The target was a HAD family hydrolase from Bacteroidales.

Target sequence: MNHSKIIFLDFDGVLNTEHHQRQLLYERKAWQDKYGTCFDPEAVKQLQTIVDMTHADIVIESSWKYLGLEAMQDMWKDRQLPGKVIGITPSAISDNILLSTDLEVLDSSMLHCKGAEIASWLHENNMQEVPYVIIDDEYVILESQLPHFILTNPYDGLIEELAMRAIGILNRQ

Starting minibinder sequence: GIEEVKKIITFLKKKVLLDKKILAKNKKAFAASGNKDEILEFRVFRRQFRISQTKLIINHNEKKLARLES

In silico complex, binder last:
């Protein structure tokens, strides 16, 4: 109820980055744990800045959500990540996806899933009018969500410029 | 429940199949550049890591399903 600002957060190409993963492989360092790929400390620093400047809460819209909300919250604690994970987006797995064997139909159907799932979360929680941002490395949102959308380059992920834009979106409302 | 976990596993396995098709296309493009284009190389690595992550989530859900069915 007092959660008035929301970050809908992807991980792949946002918090984990190709730059950092290549660096870990080159240095022969661990690149994953029991949850999966390690996050880039520079991207995590930028998430910290967003949380500090907005007090926004986090809703996971990554496919990692299929580990479950409890696992996501455990990961946040274990990895000492900033902010509070308050939810995961609901699944919008349609019969078209489950029953289809046509890869072109699957590709088309999966392209729009995240936008619909985010819209469903906002509706189910009566938060359609709250300030929110969507941070993702793929253009998988609804047209109406474009003013809320921050597109990352998966090589370097959530960089300072993009964090400042996210803060602007969250604090403008 | 058991049915929801089965649904998630089916979805994730199809996601892997689609990503493997995309990976194959990305590998061909990188090879065609003479294995030199850094942007194409990173597209290959990014897709490989996404597939690895999805397989980890599949394994997690398959273990969950086994426990629920035992």
């Amino acid at each position: 109820m007092n959660h008035s600002k929301i970050i809908f957060l992807d991980f792949d190409g946002v918090l984990n980055t190709e730059h950092h993963q290549r660096q870990l492989l080159y240095e022969r360092k661990a690149w994953q744990d029991k949850y999966g790929t390690c996050f880039d400390p520079e991207a995590v620093k930028q998430l910290q800045t967003i949380v500090d400047m907005t007090h926004a809460d986090i809703v996971i819209e990554s496919s990692w959500k299929y580990l479950g909300l409890e696992a996501m919250q455990d990961m946040w604690k274990d990895r000492q990540l900033p902010g509070k994970v308050i939810g995961i987006t609901p699944s919008a797995i349609s019969d078209n996806i489950l029953l289809s064997t046509d890869l072109e139909v699957l590709d088309s159907s999966m392209l729009h899933c995240k936008g619909a799932e985010i819209a469903s979360w906002l509706h189910e929680n009566n938060m359609q009018e709250v300030p929110y941002v969507i941070i993702d490395d793929e253009y998988v949102i609804l047209e109406s969500q474009l003013p809320h959308f921050i597109l990352t380059n998966p090589y370097d992920g959530l960089i300072e410029e993009l964090a400042m834009r996210a803060i602007g979106i969250l604090n403008r409302q | 429940g058991i049915e929801e976990v089965k649904k998630i596993i089916t979805f994730l396995k199809k996601k892997v199949l689609l990503d493997k098709k995309i990976l194959a296309k990305n590998k061909k493009a990188f090879a065609a550049s003479g294995n030199k284009d850094e942007i194409l190389e990173f597209r290959v690595f990014r897709r490989q890591f996404r597939i690895s992550q999805t397989k980890l989530i599949i394994n997690h859900n398959e273990k969950k399903l086994a426990r629920l069915e035992s």

All structures and binding outcomes here were computer predictions, not measurements.

The first variant, L12I+F45Q+F49S, was predicted to be affinity-reducing relative to the starting binder. On binder helix 1, I12 kept the leucine's contact with target Y66. On helix 2, F45 had rested against target E18 and R22, whereas Q45 reached L25 instead. S49 kept target W31 and hydrogen-bonded to T37, but gave up Q21 and L25. Replacing two aromatic rings with smaller polar groups probably cost more packing than the hydrogen bond repaid. The starting binder remained the parent, the design on which the next variant was built.

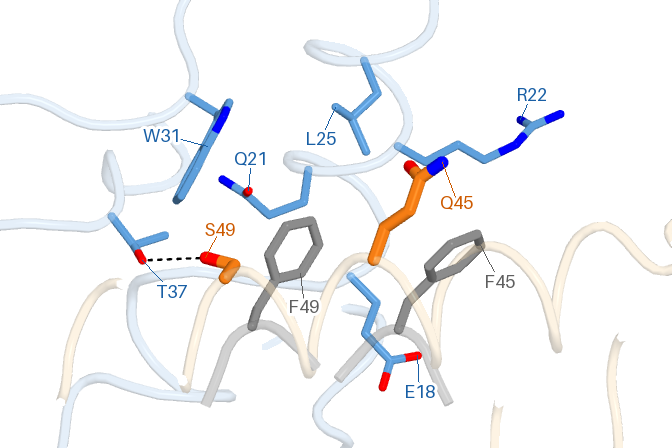
F49S and F45Q near target E18, R22, L25, W31 and T37, with old side chains gray, new ones orange and target residues blue. Dashes in these pictures mark polar contacts in a single prediction; a bond that most other predictions lack is treated as absent in the text.

I'd call I8M+L12M+F45R+F49Y a predicted winner for binding the target. Both methionines lay against target Y66, as their predecessors had. R45 formed a salt bridge with target E18, although this placed its positive charge near target R22. Y49 kept an aromatic ring against target Q21 and W31 but lost L25. The salt bridge may have helped, though no substitution was tested alone. All four passed into the new parent.

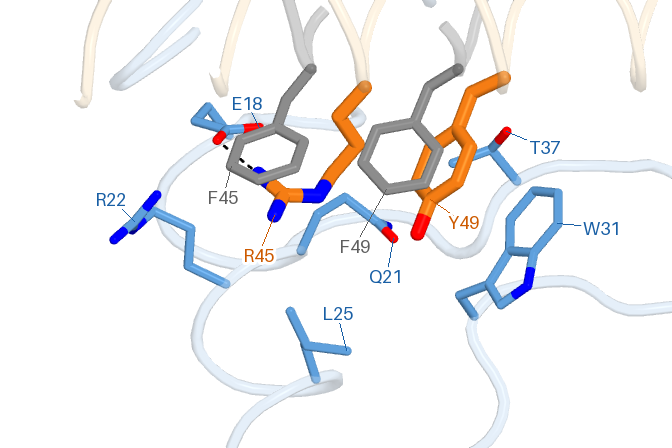
F45R and F49Y beside target E18, Q21, R22, L25 and W31.

In this binder, M8E+I57V reduced predicted binding. E8 still touched target Y66, and V57 on helix 2 still touched target Y66 and L67, so the contacts offered little explanation. A carboxylate may have been a poor partner for the tyrosine ring, or the shorter valine may have filled its hydrophobic site less well. Elsewhere, binder E38 lost its salt bridge to target R22. The parent was kept.

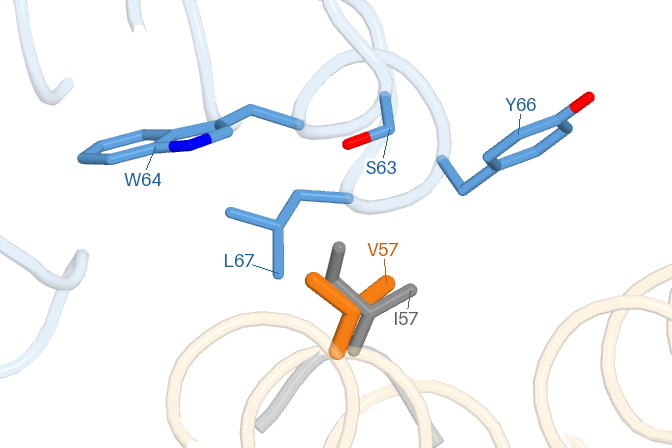
I57V among target S63, W64, Y66 and L67.

Computed affinity following K7Y+L18R+Y49M turned out lower. On helix 1, Y7 preserved the contact with target L98, and R18 added a salt bridge to target D107. M49 met target Q21 and W31, as the tyrosine had. The cost may have come from exchanging a flat ring for a flexible chain there, or from indirect losses: binder F11 left target Y66, and binder E38 no longer paired with target R22. None of these substitutions was retained.

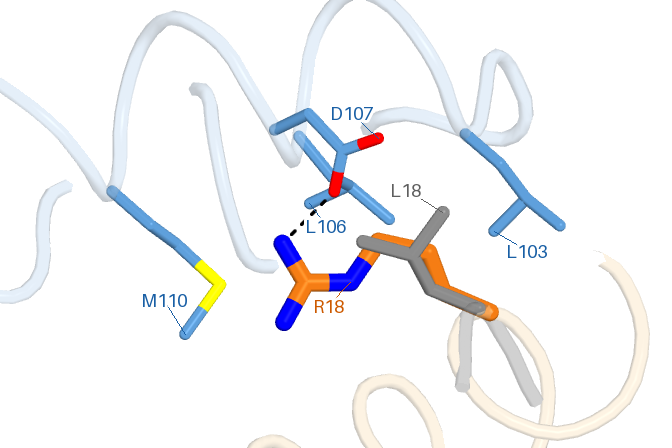
L18R near target L103, L106, D107 and M110.

R45I+Y49F gave a binder predicted to be on par with the parent. I45 gave up the salt bridge to target E18, removed the like-charge pairing with target R22, and settled against Q21, R22 and L25. F49 added target L25 and T37 to the tyrosine's partners. Nonpolar packing seemed to compensate for the lost ionic interaction without surpassing it, and the parent stayed as it was.

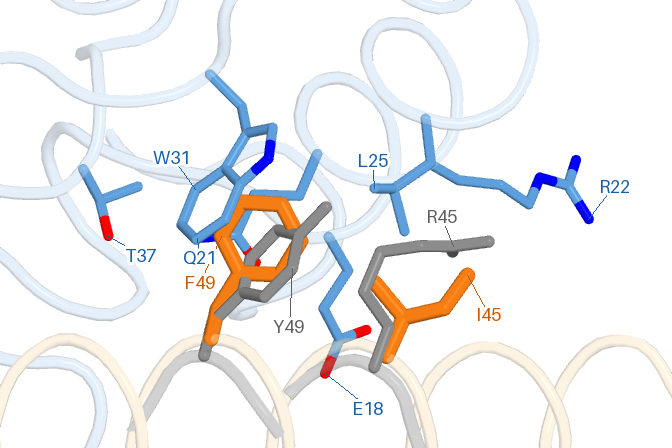
R45I and Y49F with target E18, Q21, R22, L25, W31 and T37.

With the parent as the baseline, K14I+R45I+H60F lowered predicted affinity. K14 on helix 1 had hydrogen-bonded to the target backbone at L98 and S100, whereas I14 only touched target L111. Likewise, F60 on helix 2 stayed against target L67 but lost the histidine's bond to its backbone. I45 merely grazed target L25 this time. Shedding polar interactions at all three positions for little new packing plausibly explained the decline, and the variant was dropped.

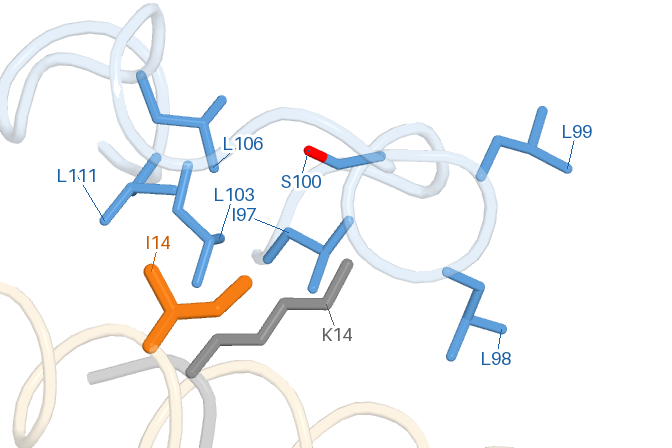
K14I beside target I97, L98, S100, L106 and L111.

K14L+L18F+Q53S was predicted to be strongly affinity-reducing. L14 kept target L106 but could not make the lysine's backbone bonds, and F18 kept target D107 while losing L103. On helix 2, Q53 had hydrogen-bonded to the backbone of target Y35 and T37, whereas S53 bonded to target W64 instead. Serine was probably too short to reach the loop that the glutamine amide had held, although its share of the loss was not isolated. The parent stood.

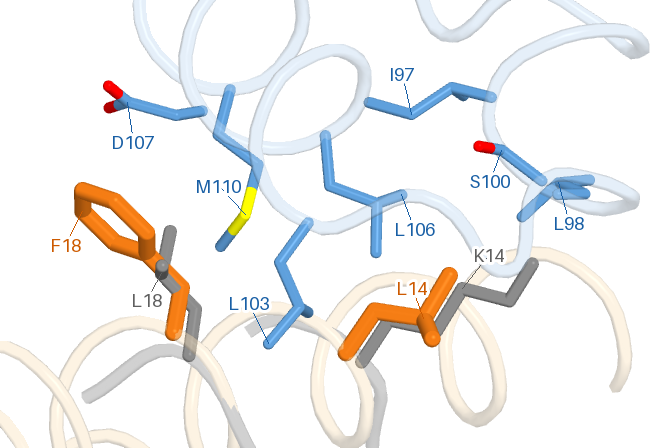
K14L and L18F near target L98, S100, L103, L106 and D107.

I'd call F42A+Y49F a loser for predicted binding on this parent. On helix 2, A42 kept target E18 but no longer reached P154, while F49 gained target L25. Binder R45, though not substituted, also took up contact with target L25 and lost its salt bridge to E18. The ring at binder position 42 may therefore have helped hold the arginine in a useful place. The pair was set aside.

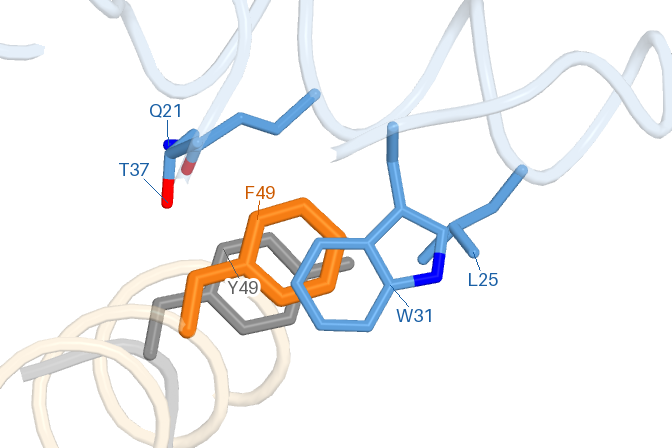
Y49F against target Q21, L25, W31 and T37.

In this binder, F42E+Y49E+Q53V sharply reduced predicted binding. The modelled complex was too uncertain for new contacts to be assigned. In the parent, F42 had covered target E18 and P154, Y49 had covered target Q21 and W31, and Q53 had bonded to the target backbone. Carboxylates presumably suited those packing sites poorly, especially beside the acidic target E18, and a valine side chain cannot form hydrogen bonds. Nothing was carried forward.

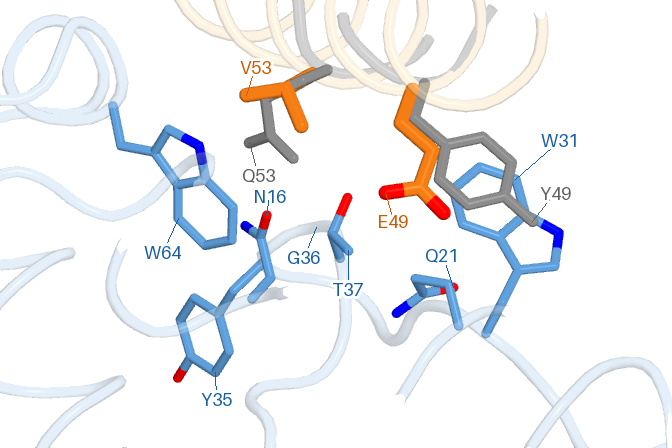
Q53V and Y49E laid onto the parent's pose, near target Q21, W31, Y35, T37 and W64.

Computed affinity following F11K+M12W+L17M+S52Y turned out far lower. F11 on helix 1 had nestled among target Y66, I93, I97 and M110, whereas K11 touched I93 and L98. W12 stayed on target Y66, M17 had no consistent partner, and Y52 made fuller contact with target W31 and Q32. Placing a charge in the phenylalanine's hydrophobic patch was a likely cost, as was the loss of binder Q53's bond to the backbone of target T37. The parent was retained.

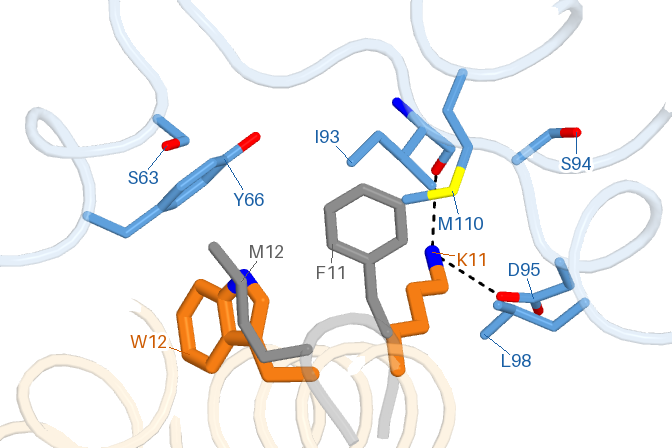
F11K and M12W among target Y66, I93, L98 and M110.

L17M+E38R was expected to bind about as tightly as the parent. L17 had only brushed target L103, so little was at stake when M17 made no lasting contact. On helix 2, R38 replaced a salt bridge to target R22 with a nearby like charge, but gained a hydrogen bond to target Y155. Either these effects offset each other or the original bridge contributed little. The parent did not change.

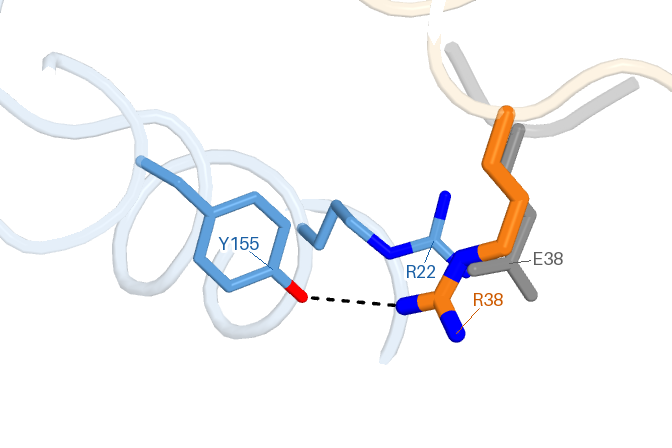
E38R beside target R22 and Y155.

Against the parent, F11Y+L17S+F42L+Q53M greatly lowered predicted affinity. Y11 held target I93 and I97 but lost Y66 and M110, suggesting that the added hydroxyl fitted poorly. S17 had no stable partner, and L42 met target Q21 and R22 in place of E18 and P154. M53 lay against target W64 and L67 without the glutamine's backbone bonds. Binder positions 11 and 53 were the likeliest sources of the loss, given the earlier variants, and this one was also discarded.

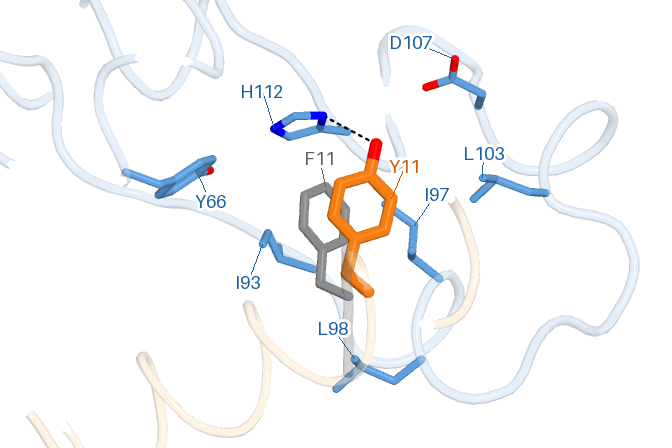
F11Y near target Y66, I93, I97 and L98.

M8I+R45I+R46G was predicted to be affinity-enhancing. I8 restored the starting residue against target Y66, and I45 traded the salt bridge with target E18 for packing along Q21, R22 and L25. Next to it, G46 gave up the arginine's salt bridge to target D137 and only skimmed E18 and Q21. Binder E38 and E41 gained packing against target R22, and binder M12 reached target S63. Removing two long, positive side chains may have let helix 2 sit more comfortably beside target R22, though the credit could not be divided. This variant became the parent.

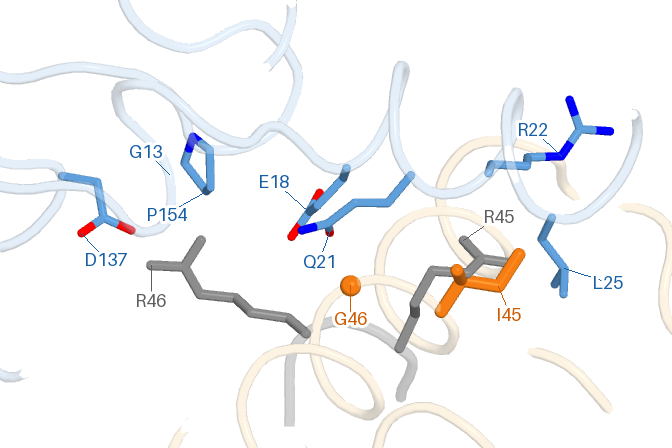
R45I and R46G with target E18, Q21, R22, L25 and D137.

I'd call E41D+G46Q+I57M+N61M a heavy loser for predicted binding. All four substitutions lay on helix 2. The shorter D41 lost the glutamate's salt bridge to target R22 and hydrogen bond to Y26, while Q46 reached target W31. M57 kept target W64, Y66 and L67, but M61 replaced a hydrogen bond to the backbone of Y66 with simple packing. Binder F11 also lost target Y66 and M110. Added bulk and missing polar bonds may together have unsettled the fit, and the parent was kept.

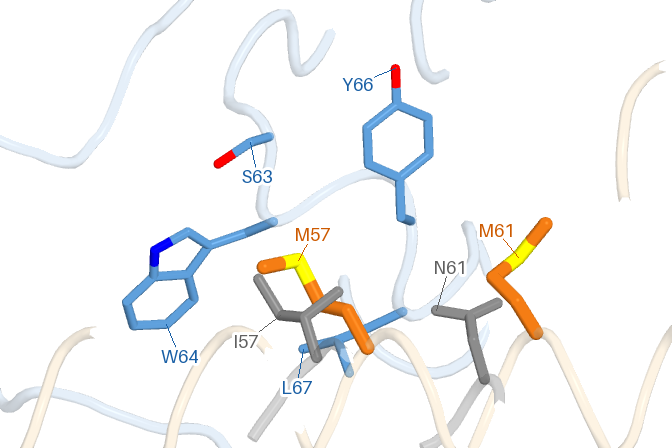
I57M and N61M beside target S63, W64, Y66 and L67.

Computed affinity following K14M+L18F+E41I turned out essentially unchanged. M14 touched target I97 but lost the backbone bonds to I97, L98 and S100. F18 kept target D107, and I41 lost the glutamate's hold on target R22 and Y26. A new salt bridge between binder K7 and target D95 may have compensated, but the contacts did not fully explain such tolerance. Neither K14 nor E41 of the binder appeared indispensable, although both stayed in the unchanged parent.

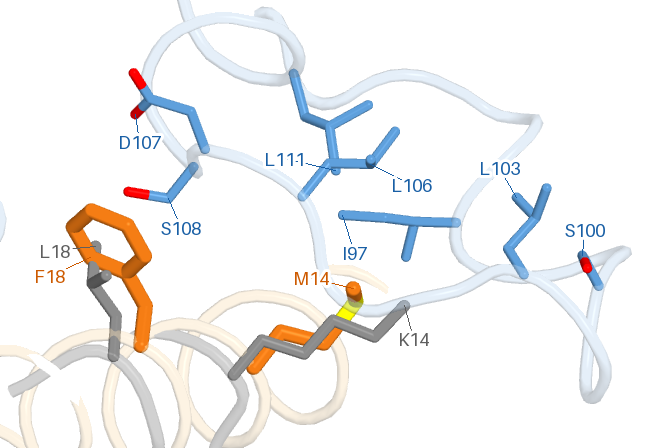
K14M and L18F near target I97, S100, L106 and D107.

F42A+Y49F, now made on the parent carrying I45 and G46, was predicted to bind more tightly. A42 kept target E18, R22 and Y155 while releasing H19, and binder R43 gained contact with target E18. F49 added target L25 and T37 to Q21 and W31. The same pair had fared worse when it cost binder R45 a salt bridge. Here that bridge was already gone, so the broader packing at position 49 may have come at little expense. Both substitutions were carried forward.

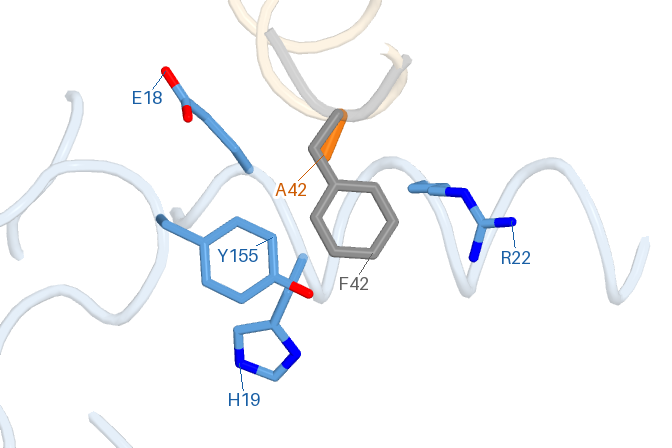
F42A among target E18, H19, R22 and Y155.

With this new parent as the baseline, T10F+E38Y+G46L+I57Y lowered predicted affinity by a wide margin. F10 on helix 1 stayed against target L98, Y38 exchanged target R22 for Y155, and L46 met target E18. Y57 kept the isoleucine's partners and added hydrogen bonds to target S63 and W64. However, binder M12 lost target S63, and binder F49 lost target L25. Four larger side chains may have crowded the interface despite the new bonds, and none was retained.

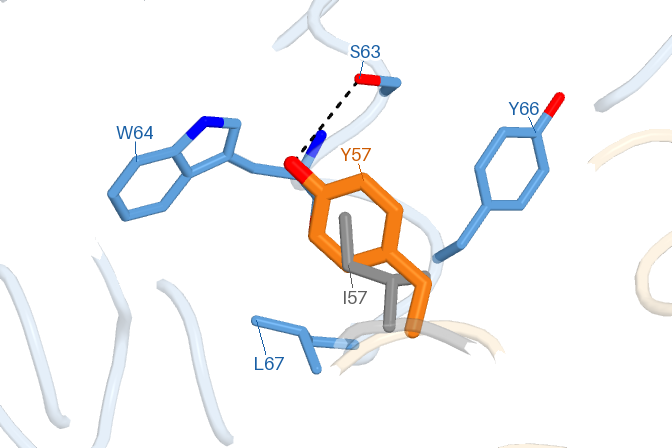
I57Y against target S63, W64, Y66 and L67.

The best design overall was therefore the last parent, which differed from the start by L12M+F42A+F45I+R46G. It had a confidently modelled interface and ranked far above the starting binder in predicted binding.

Final sequence: GIEEVKKIITFMKKKVLLDKKILAKNKKAFAASGNKDEILEARVIGRQFRISQTKLIINHNEKKLARLES

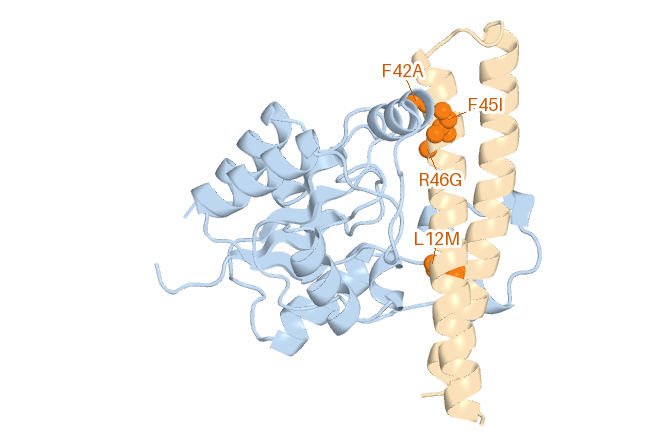
The final complex, with the target pale blue, the binder pale orange and the side chains of L12M+F42A+F45I+R46G as orange spheres.

For this target, the predictions favored hydrophobic packing flanked by hydrogen bonds to the target backbone. On binder helix 1, that meant phenylalanine at position 11 against target Y66 and I93, with nonpolar residues at binder positions 8 and 12 also covering that tyrosine. On helix 2, it meant isoleucine at 45 and phenylalanine at 49 over the patch of target Q21, L25 and W31, and isoleucine at 57 against target W64, Y66 and L67. Binder Q53 held the target backbone at Y35 and T37, and every variant replacing it fared far worse. Binder K14, H60 and N61 supplied further backbone bonds, though K14 was replaceable in one combination.

The predictions also favored small residues at binder positions 42 and 46, with the alanine at 42 part of a gain only once I45 and G46 were present. They disfavored variants that put charges at binder positions 8, 11 or 49, removed the ring at 49, replaced F11 or I57, or added bulk back at 46. Because substitutions always came in groups, these preferences remained inferences, and an extra salt bridge or hydrogen bond was no guarantee of tighter predicted binding.